# Reshaping a nanobody against a mitomycin resistance protein

The target is a bacterial mitomycin resistance protein: MRKHQRYIQGVVVRLTDIPNVGKRVARDLEIIGIKDPEMLKGKDPLDLYERVCTETRVKQDACLLDVFMAVVDYVNGAPARPWWYYTPERKRSYQLLDET

The starting nanobody, numbered sequentially along its chain rather than by an antibody scheme, is: EVQLVESGGGLVQPGGSLRLSCAASGFTISSYAMAWFRQAPGKEREGVSGIVIIGGITYYADSVKGRFTISSDNAKNTVYLQMNSLRPEDTAVYYCARSIDDGGYFSGGDDDYYWGKGTLVTVSS

Modelled complex:
């Protein structure tokens, strides 16, 4: 199976095989104890975001929450979508995170 | 050095069309996810369209779907955005972007991209 097939067919073995997850986001997930894609099923994107903020002691960019919304949707069976597809929903649902 | 140079912006009437180009240097576009973002005055930068070039997989924001088409010419190392049926709300500076990470579809956050300088698109009567 070609590399790009893994992006579109949902063949996900490593964290970086998940759409929207590069090396930086994978590192953030590892910091909060998420080591493989199976561990993301049923997780709450806001909880993942807040845990990263807590463990790094940094208020992360709100776009990281967009990424976690995309990632959790994907592992729960939704089509792959770029993280920025979720920004409008994040702003509606989590308005306090836009205040820095 | 990674460089992204956008061109093709300008003034156009509502209902008109423009084609934006993003000439890339310092890397091969087929190895990365490429995207167009836009920023209107007083607003946050927003994603418009994306492409994973090897697979020809494309994405669009709901607000532009059916009107905009992203494509690439790998021989020219260039990504395009064909913008049709333009509306005043499409007025913005359009930026070409490449993810910093080579392992993901798209990375999160503005700091996860290399950005071009932008090209201004104005849609006005």
């Amino acid at each position: 199976m070609r590399k790009h097939q893994r992006y579109i067919q949902g063949v996900v073995v490593r964290l970086t095989d998940i759409p929207n997850v590069g090396k930086r986001v994978a590192r953030d997930l590892e910091i909060i104890g998420i080591k493989d894609p199976e561990m993301l099923k049923g997780k709450d994107p806001l909880d993942l975001y807040e845990r990263v903020c807590t463990e790094t002691r940094v208020k992360q960019d709100a776009c990281l929450l967009d990424v976690f919304m995309a990632v959790v949707d994907y592992v729960n069976g939704a089509p792959a979508r770029p993280w920025w597809y979720y920004t409008p929903e994040r702003k509606r649902s989590y308005q306090l995170l836009d205040e820095t | 050095e990674v460089q992204l140079v956008e061109s093709g912006g300008g003034l156009v009437q509502p209902g008109g069309s423009l084609r934006l180009s993003c000439a890339a240097s310092g890397f091969t576009i087929s190895s990365y996810a490429m995207a167009w973002f836009r920023q209107a005055p007083g607003k946050e930068r927003e994603g418009v369209s994306g492409i994973v070039i090897i697979g020809g997989i494309t994405y669009y924001a709901d607000s532009v779907k059916g009107r905009f088409t992203i494509s690439s010419d790998n021989a020219k190392n260039t990504v395009y955005l064909q913008m049709n049926s333009l509306r005043p709300e499409d007025t913005a500076v359009y930026y070409c972007a490449r993810s910093i990470d080579d392992g993901g579809y798209f990375s999160g956050g503005d700091d996860d991209y290399y950005w071009g300088k932008g090209t201004l698109v104005t849609v006005s009567s």

All structures and outcomes here are computed predictions of the interface, not measurements.

## The aromatic patch around target P82 and W83

The first round tries A33->F in the binder's CDR1, where the alanine makes no consistent contact with the target. Would one expect this variant to bind less well than the starting design? No, comparable binding is predicted. F33 only grazes target P82 and W84. Binder F106 picks up target P19, N20 and A80, but binder Y105 lets go of A80 and binder D112 loses its salt bridge to target R24. Gains and losses may cancel, and the starting design remains the incumbent.

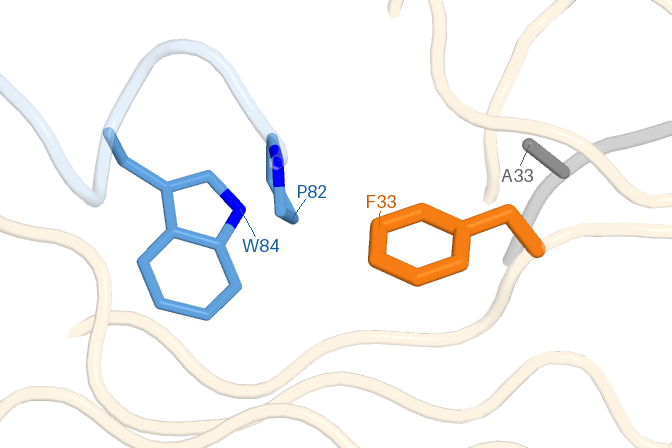
A33->F beside target P82 and W84, with the old side chain in gray, the new one in orange and target residues in blue. Only one of the repeated predictions is pictured each time, with dashes for its possible hydrogen bonds; the discussion ignores those that don't recur across predictions.

In the binder's CDR3, Y105 rests against target Y7, P19 and A80, and F106 against target P82. Is Y105->L + F106->Q predicted to bind more tightly or more loosely than the incumbent? More loosely, and the model cannot place the variant with confidence. Removing neighboring rings, one for a polar amide, plausibly takes away too much nonpolar surface, though this round cannot divide the blame.

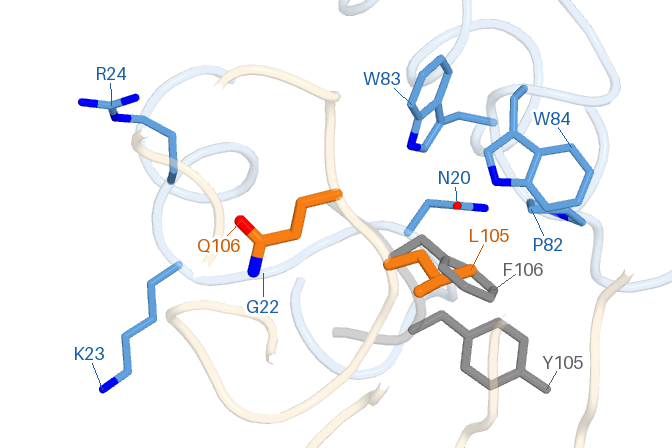
Y105->L + F106->Q with target N20, G22, K23, R24, P82, W83 and W84.

Binder Y113, late in CDR3, both packs against target W83 and hydrogen-bonds to it. Is the predicted effect of Y113->W on affinity positive, negative or null? Negative, with no reliable docked arrangement. Tryptophan is still aromatic, but it is larger and lacks the hydroxyl, so the site may depend on tyrosine's particular shape and hydrogen bonding.

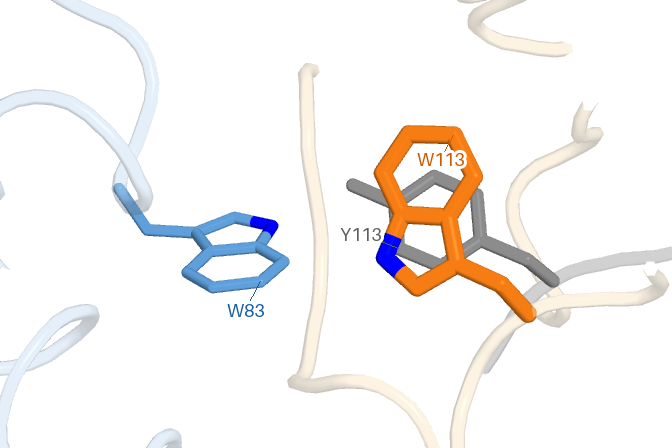
Y113->W next to target W83.

Next comes Y105->L alone, replacing the ring that lies on target Y7, P19 and A80. Which way does predicted binding move? Neither way, and the incumbent stays. L105 keeps no stable contact, so the tyrosine's packing seems dispensable in this design. That points to F106->Q, or the combination, as the trouble in the earlier pair.

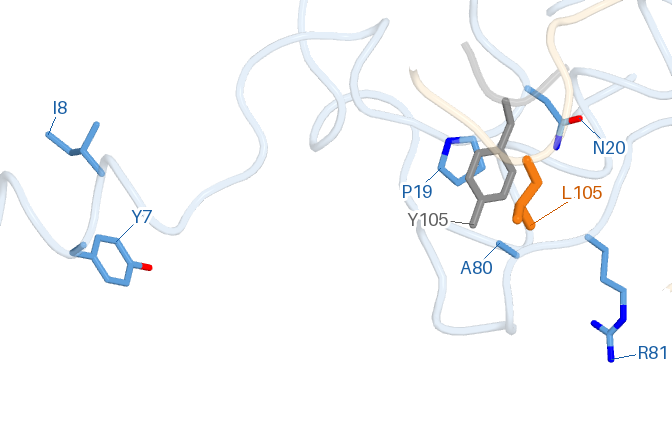
Y105->L with target Y7, I8, P19, N20, A80 and R81.

## CDR3 along target N20 to V25

Binder D101 sits against target G22 and hydrogen-bonds to the backbone of target K23, while binder G108 brushes target N20, V25, V67 and W83. What is the computed verdict on D101->R + G108->D? Detrimental, and the binding mode becomes uncertain. Arginine brings positive charge toward target K23 and R24, and aspartate adds a charged side chain in largely nonpolar surroundings. Either could be responsible.

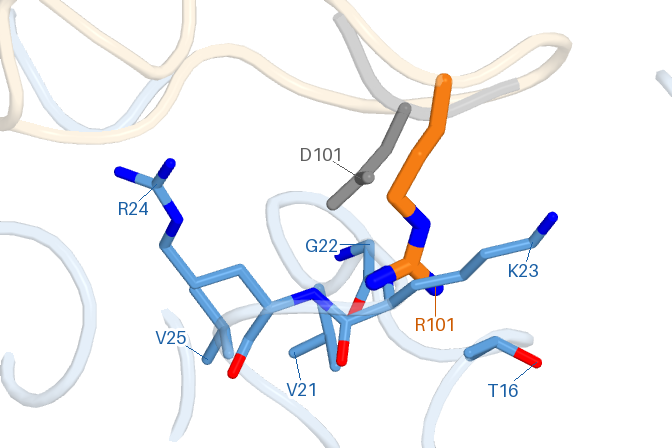
D101->R, with the variant laid onto the earlier design's pose, near target T16, V21, G22, K23, R24 and V25.

D101->T + D112->W replaces the binder aspartate at the target's K23 backbone and the one that forms a salt bridge with target R24. Does this variant outperform the incumbent in the prediction? No, it underperforms, and no convincing complex emerges. Stripping negative charge from opposite a basic stretch is a likely cause, but the substitutions' separate shares are unknown.

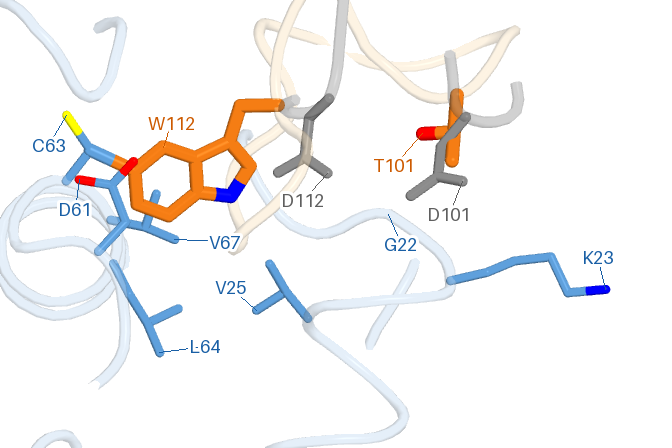
D112->W and D101->T with target G22, K23, V25, D61, C63, L64 and V67.

Binder D102 has no lasting contact with the target at this stage. Would one anticipate weaker binding from D102->Y? Yes, weaker binding is predicted, without a trustworthy pose. No lost contact explains this. The aspartate may help shape the loop, or its charge may complement nearby target lysines from a distance.

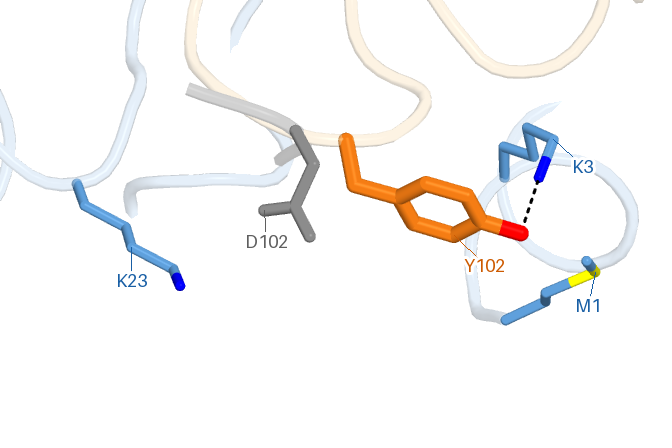
D102->Y near target M1, K3 and K23.

D101->F changes only the binder residue that meets target G22 and the K23 backbone. Does the model expect tighter or looser binding? Looser, and again the placement is doubtful. Phenylalanine cannot accept a backbone hydrogen bond as a carboxylate can. Together with the arginine and threonine variants, this suggests that a short acidic side chain suits the start of the target's K23 helix.

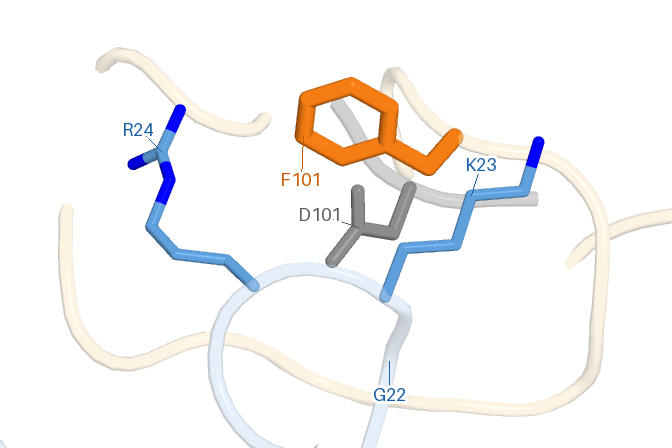
D101->F with target G22, K23 and R24.

## CDR2 and CDR3 around target P82 to W84

Binder F106 lies on target P82. Does F106->M have a positive, negative or null effect on predicted affinity? Null, so the incumbent is unchanged. M106 makes glancing contact with target N20, P82, W83 and W84. Set beside the glutamine variant, this suggests that a sizable nonpolar side chain matters here more than the ring itself.

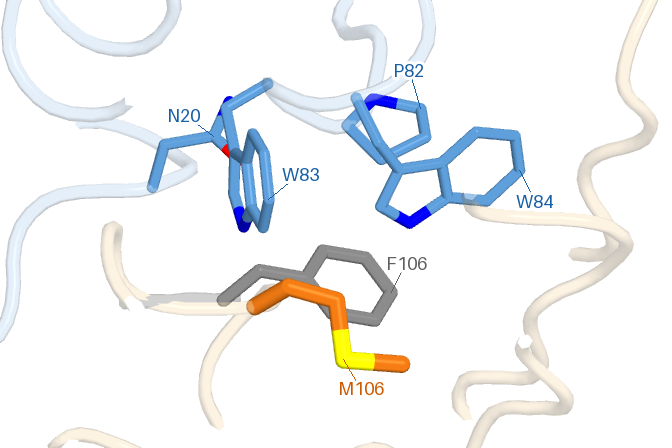
F106->M among target N20, P82, W83 and W84.

Binder I57, in CDR2, makes no regular contact, while binder S107 hydrogen-bonds through its backbone to target W83. In which direction does I57->Y + S107->F send predicted binding? Downward, and the model settles on no dependable pose. A backbone bond can survive a side-chain swap in principle, but a ring at 107 may crowd the loop out of position. The tyrosine's part cannot be separated.

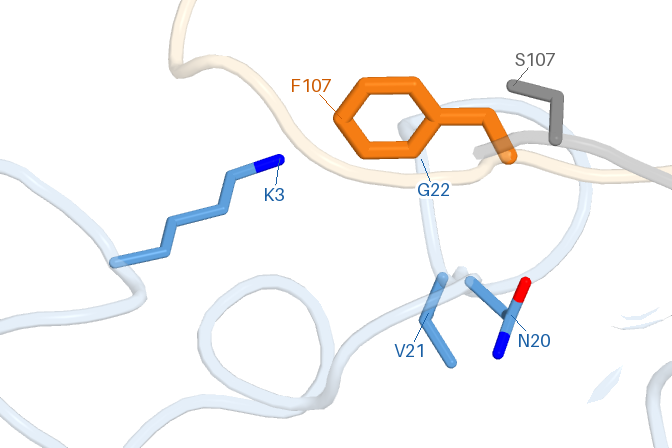
S107->F with target K3, N20, V21 and G22.

Binder Y59, in CDR2, packs against target R81, P82 and W84. How does the model judge Y59->F? Beneficial, and this variant becomes the incumbent. F59 stays on P82 and W84, though R81 drops from its contacts in this structure. Only a hydroxyl has gone, so a plausible reading is that this nonpolar patch prefers a ring with no polar group to bury.

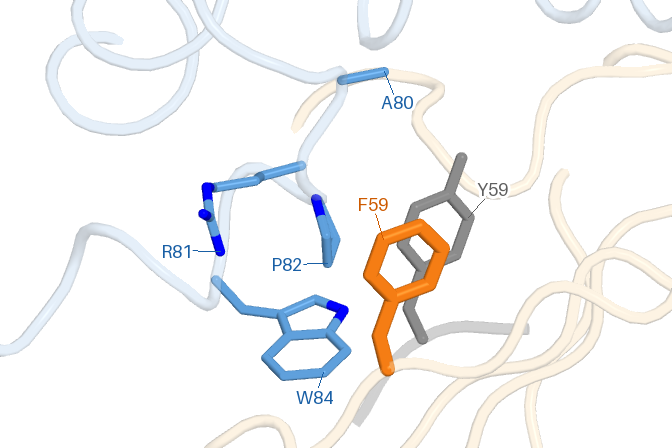
Y59->F beside target A80, R81, P82 and W84.

F59->W puts a larger ring in place of the binder phenylalanine lying on target P82 and W84. Is it predicted to outperform the incumbent? No, it underperforms by a wide margin and cannot be docked with any certainty. The site seems to fit a six-membered ring, with tryptophan too bulky or the wrong shape.

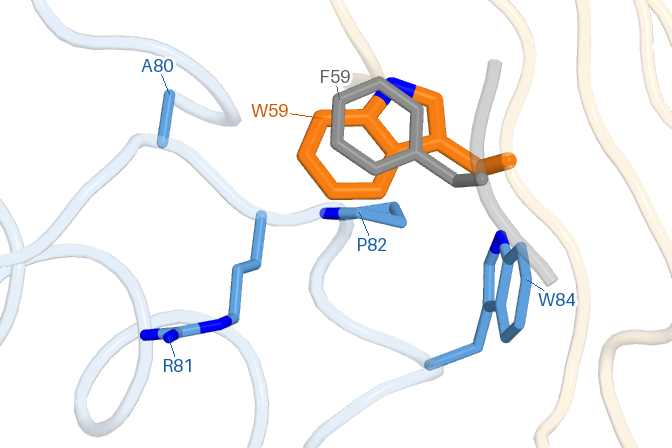
F59->W beside target A80, R81, P82 and W84.

## The target's N-terminus and the flanks of CDR3

Binder S31, in CDR1, has no persistent contact, and binder D110, in CDR3, only skims target C63 and W83. Would one expect S31->D + D110->F to bind less well than the incumbent? No, far better binding is predicted, and both substitutions are carried forward. D31 forms a salt bridge with target R2 and a backbone hydrogen bond to target H4, while F110 packs against target W83. An acid now meets a base, and a ring replaces a charge beside a tryptophan. Both make chemical sense, but neither can claim the gain alone.

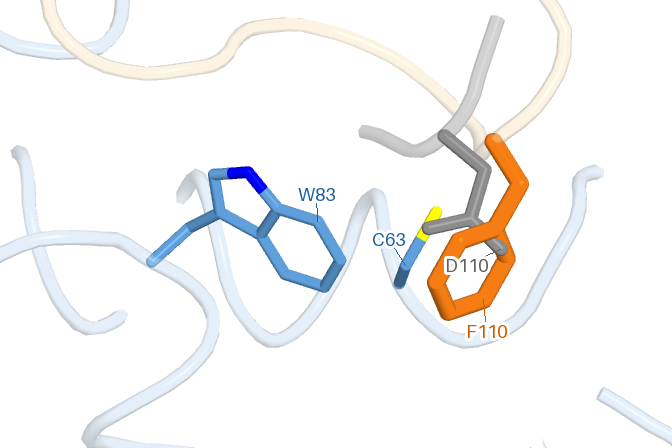
D110->F with target C63 and W83.

Binder I100, near the start of CDR3, makes no sustained contact with the target. Is I100->S predicted to bind more tightly or more loosely? More tightly, making it the new incumbent. S100 does not engage the target either, but other binder residues do: D102 gains a salt bridge with target K23, Y105 reaches target H4, and F106 reaches target P19. The smaller, polar side chain probably acts indirectly, letting the loop settle differently.

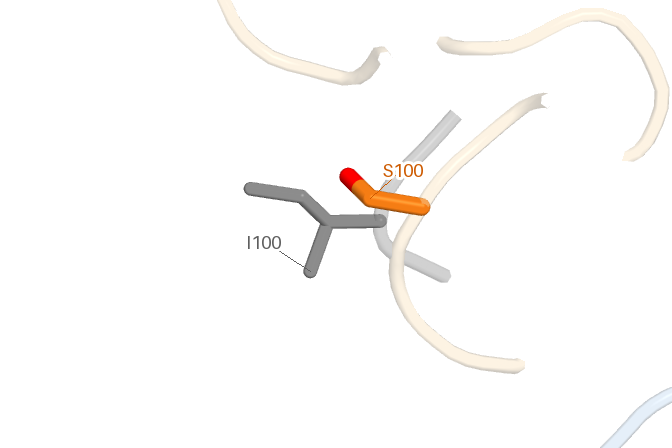
I100->S, with no target residue close enough to be drawn.

Binder Y32, in CDR1, lightly touches target M1, and binder G50, in CDR2, just reaches target W84. Is the modelled effect of Y32->L + G50->R positive, negative or null? Strongly negative. L32 grazes target H4, R50 presses on target P82, and the binder shifts. Some contacts appear, including binder F59 on target Y85, but binder F37 leaves target W83, D102 loses its salt bridge to target K23, and F106 leaves target N20. A long, charged side chain in glycine's place may wedge the surfaces apart, although the leucine could also contribute.

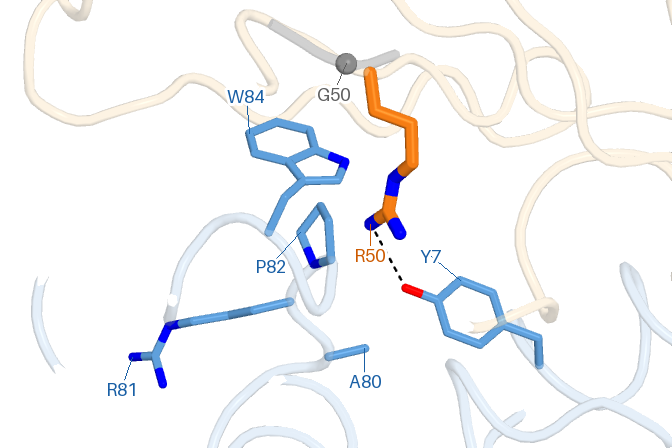
G50->R with target Y7, A80, R81, P82 and W84.

Binder G103, in CDR3, passes lightly over target V21 and G22. Which way does G103->A move computed binding? Downward. A103 brushes those residues as well as target K3 and N20, and binder D31 gains a backbone hydrogen bond to target H4. These contacts do not explain the decline. The loop may need a backbone shape that glycine adopts more easily.

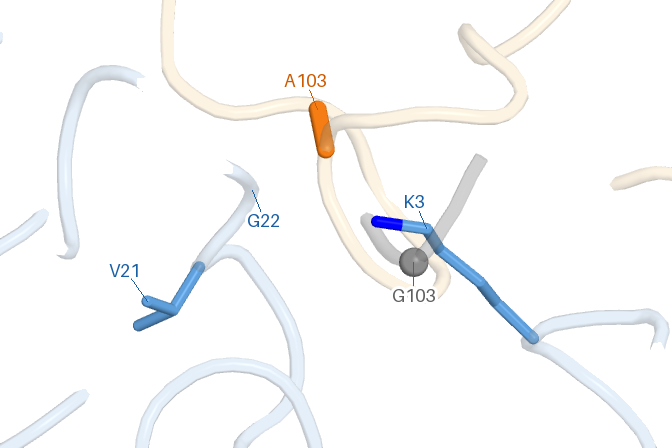
G103->A near target K3, V21 and G22, with the old binder laid onto the new pose.

In the incumbent, binder D102 packs against target K23 and forms a salt bridge with it, and binder F110 lies on target C63 and W83. What is the predicted verdict on D102->E + F110->A? Detrimental. E102 pairs with target R2 instead, A110 keeps only W83, and the pose moves. Binder D101 bonds to the target's K23 backbone and Y105 gains target P19 and A80, but F59, Y105 and F106 lose target R81, H4 and P19, respectively. The longer acid and the smaller nonpolar group could each loosen the fit.

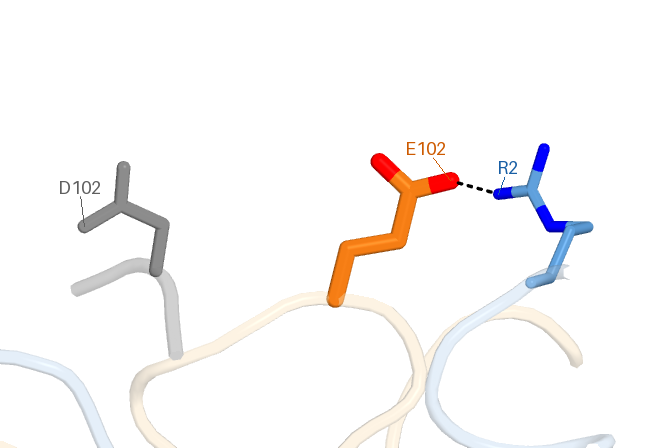
D102->E with target R2, the old binder laid onto the new pose.

Binder S107 now makes only faint contact with target N20 and W83. Is S107->I expected to outperform the incumbent? No, it is predicted to bind far worse. I107 packs against target G22 and makes a backbone hydrogen bond to target W83, yet binder D102 loses its salt bridge to target K23 and binder F106 comes off target P19 and A80. As the phenylalanine variant also suggested, bulk here seems to displace neighbors that are worth more than the new contact.

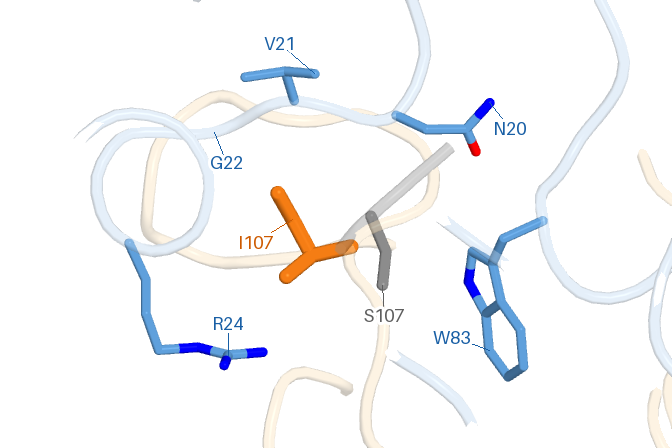
S107->I with target N20, V21, G22, R24 and W83.

## What this target wants from a binder

The best design overall carries S31->D + Y59->F + I100->S + D110->F. It is predicted to bind far better than the starting nanobody, with a confidently modelled interface.

Its sequence is: EVQLVESGGGLVQPGGSLRLSCAASGFTISDYAMAWFRQAPGKEREGVSGIVIIGGITFYADSVKGRFTISSDNAKNTVYLQMNSLRPEDTAVYYCARSSDDGGYFSGGFDDYYWGKGTLVTVSS

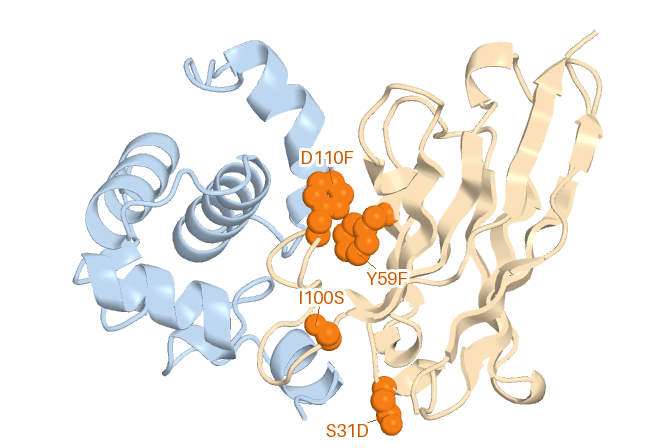
The whole final complex, with the target in pale blue, the binder in pale orange and side chains that differ from the start as orange spheres.

The predictions favor aromatic cover for the target's P82, W83 and W84. Binder F37, F110 and Y113 gather around W83, F37 and F59 meet W84, and F106 spreads from P82 to target Y7 and P19. Position 59 does best with phenylalanine, and 113 prefers tyrosine to tryptophan. In the starting design, 106 tolerates methionine and 105 tolerates leucine.

Around that core, the predictions favor acids facing the target's basic residues: binder D102 at K23, D111 and D112 at R24, and framework E44 at K91. Aspartate is also worth keeping at 101. D31 can reach target R2, though that bridge is not among the final structure's main contacts and its benefit is never separated from that of F110.

Finally, the predictions favor small residues in CDR3, with serine at 100 and 107 and glycine at 103. The glycines at 50 and 108 are probably best left alone too, although each is changed only as part of a pair. Avoid tryptophan at 59, bulk at 107 and the loss of CDR3's acids near target K23 and R24, since an added contact can cost the loop its fit elsewhere.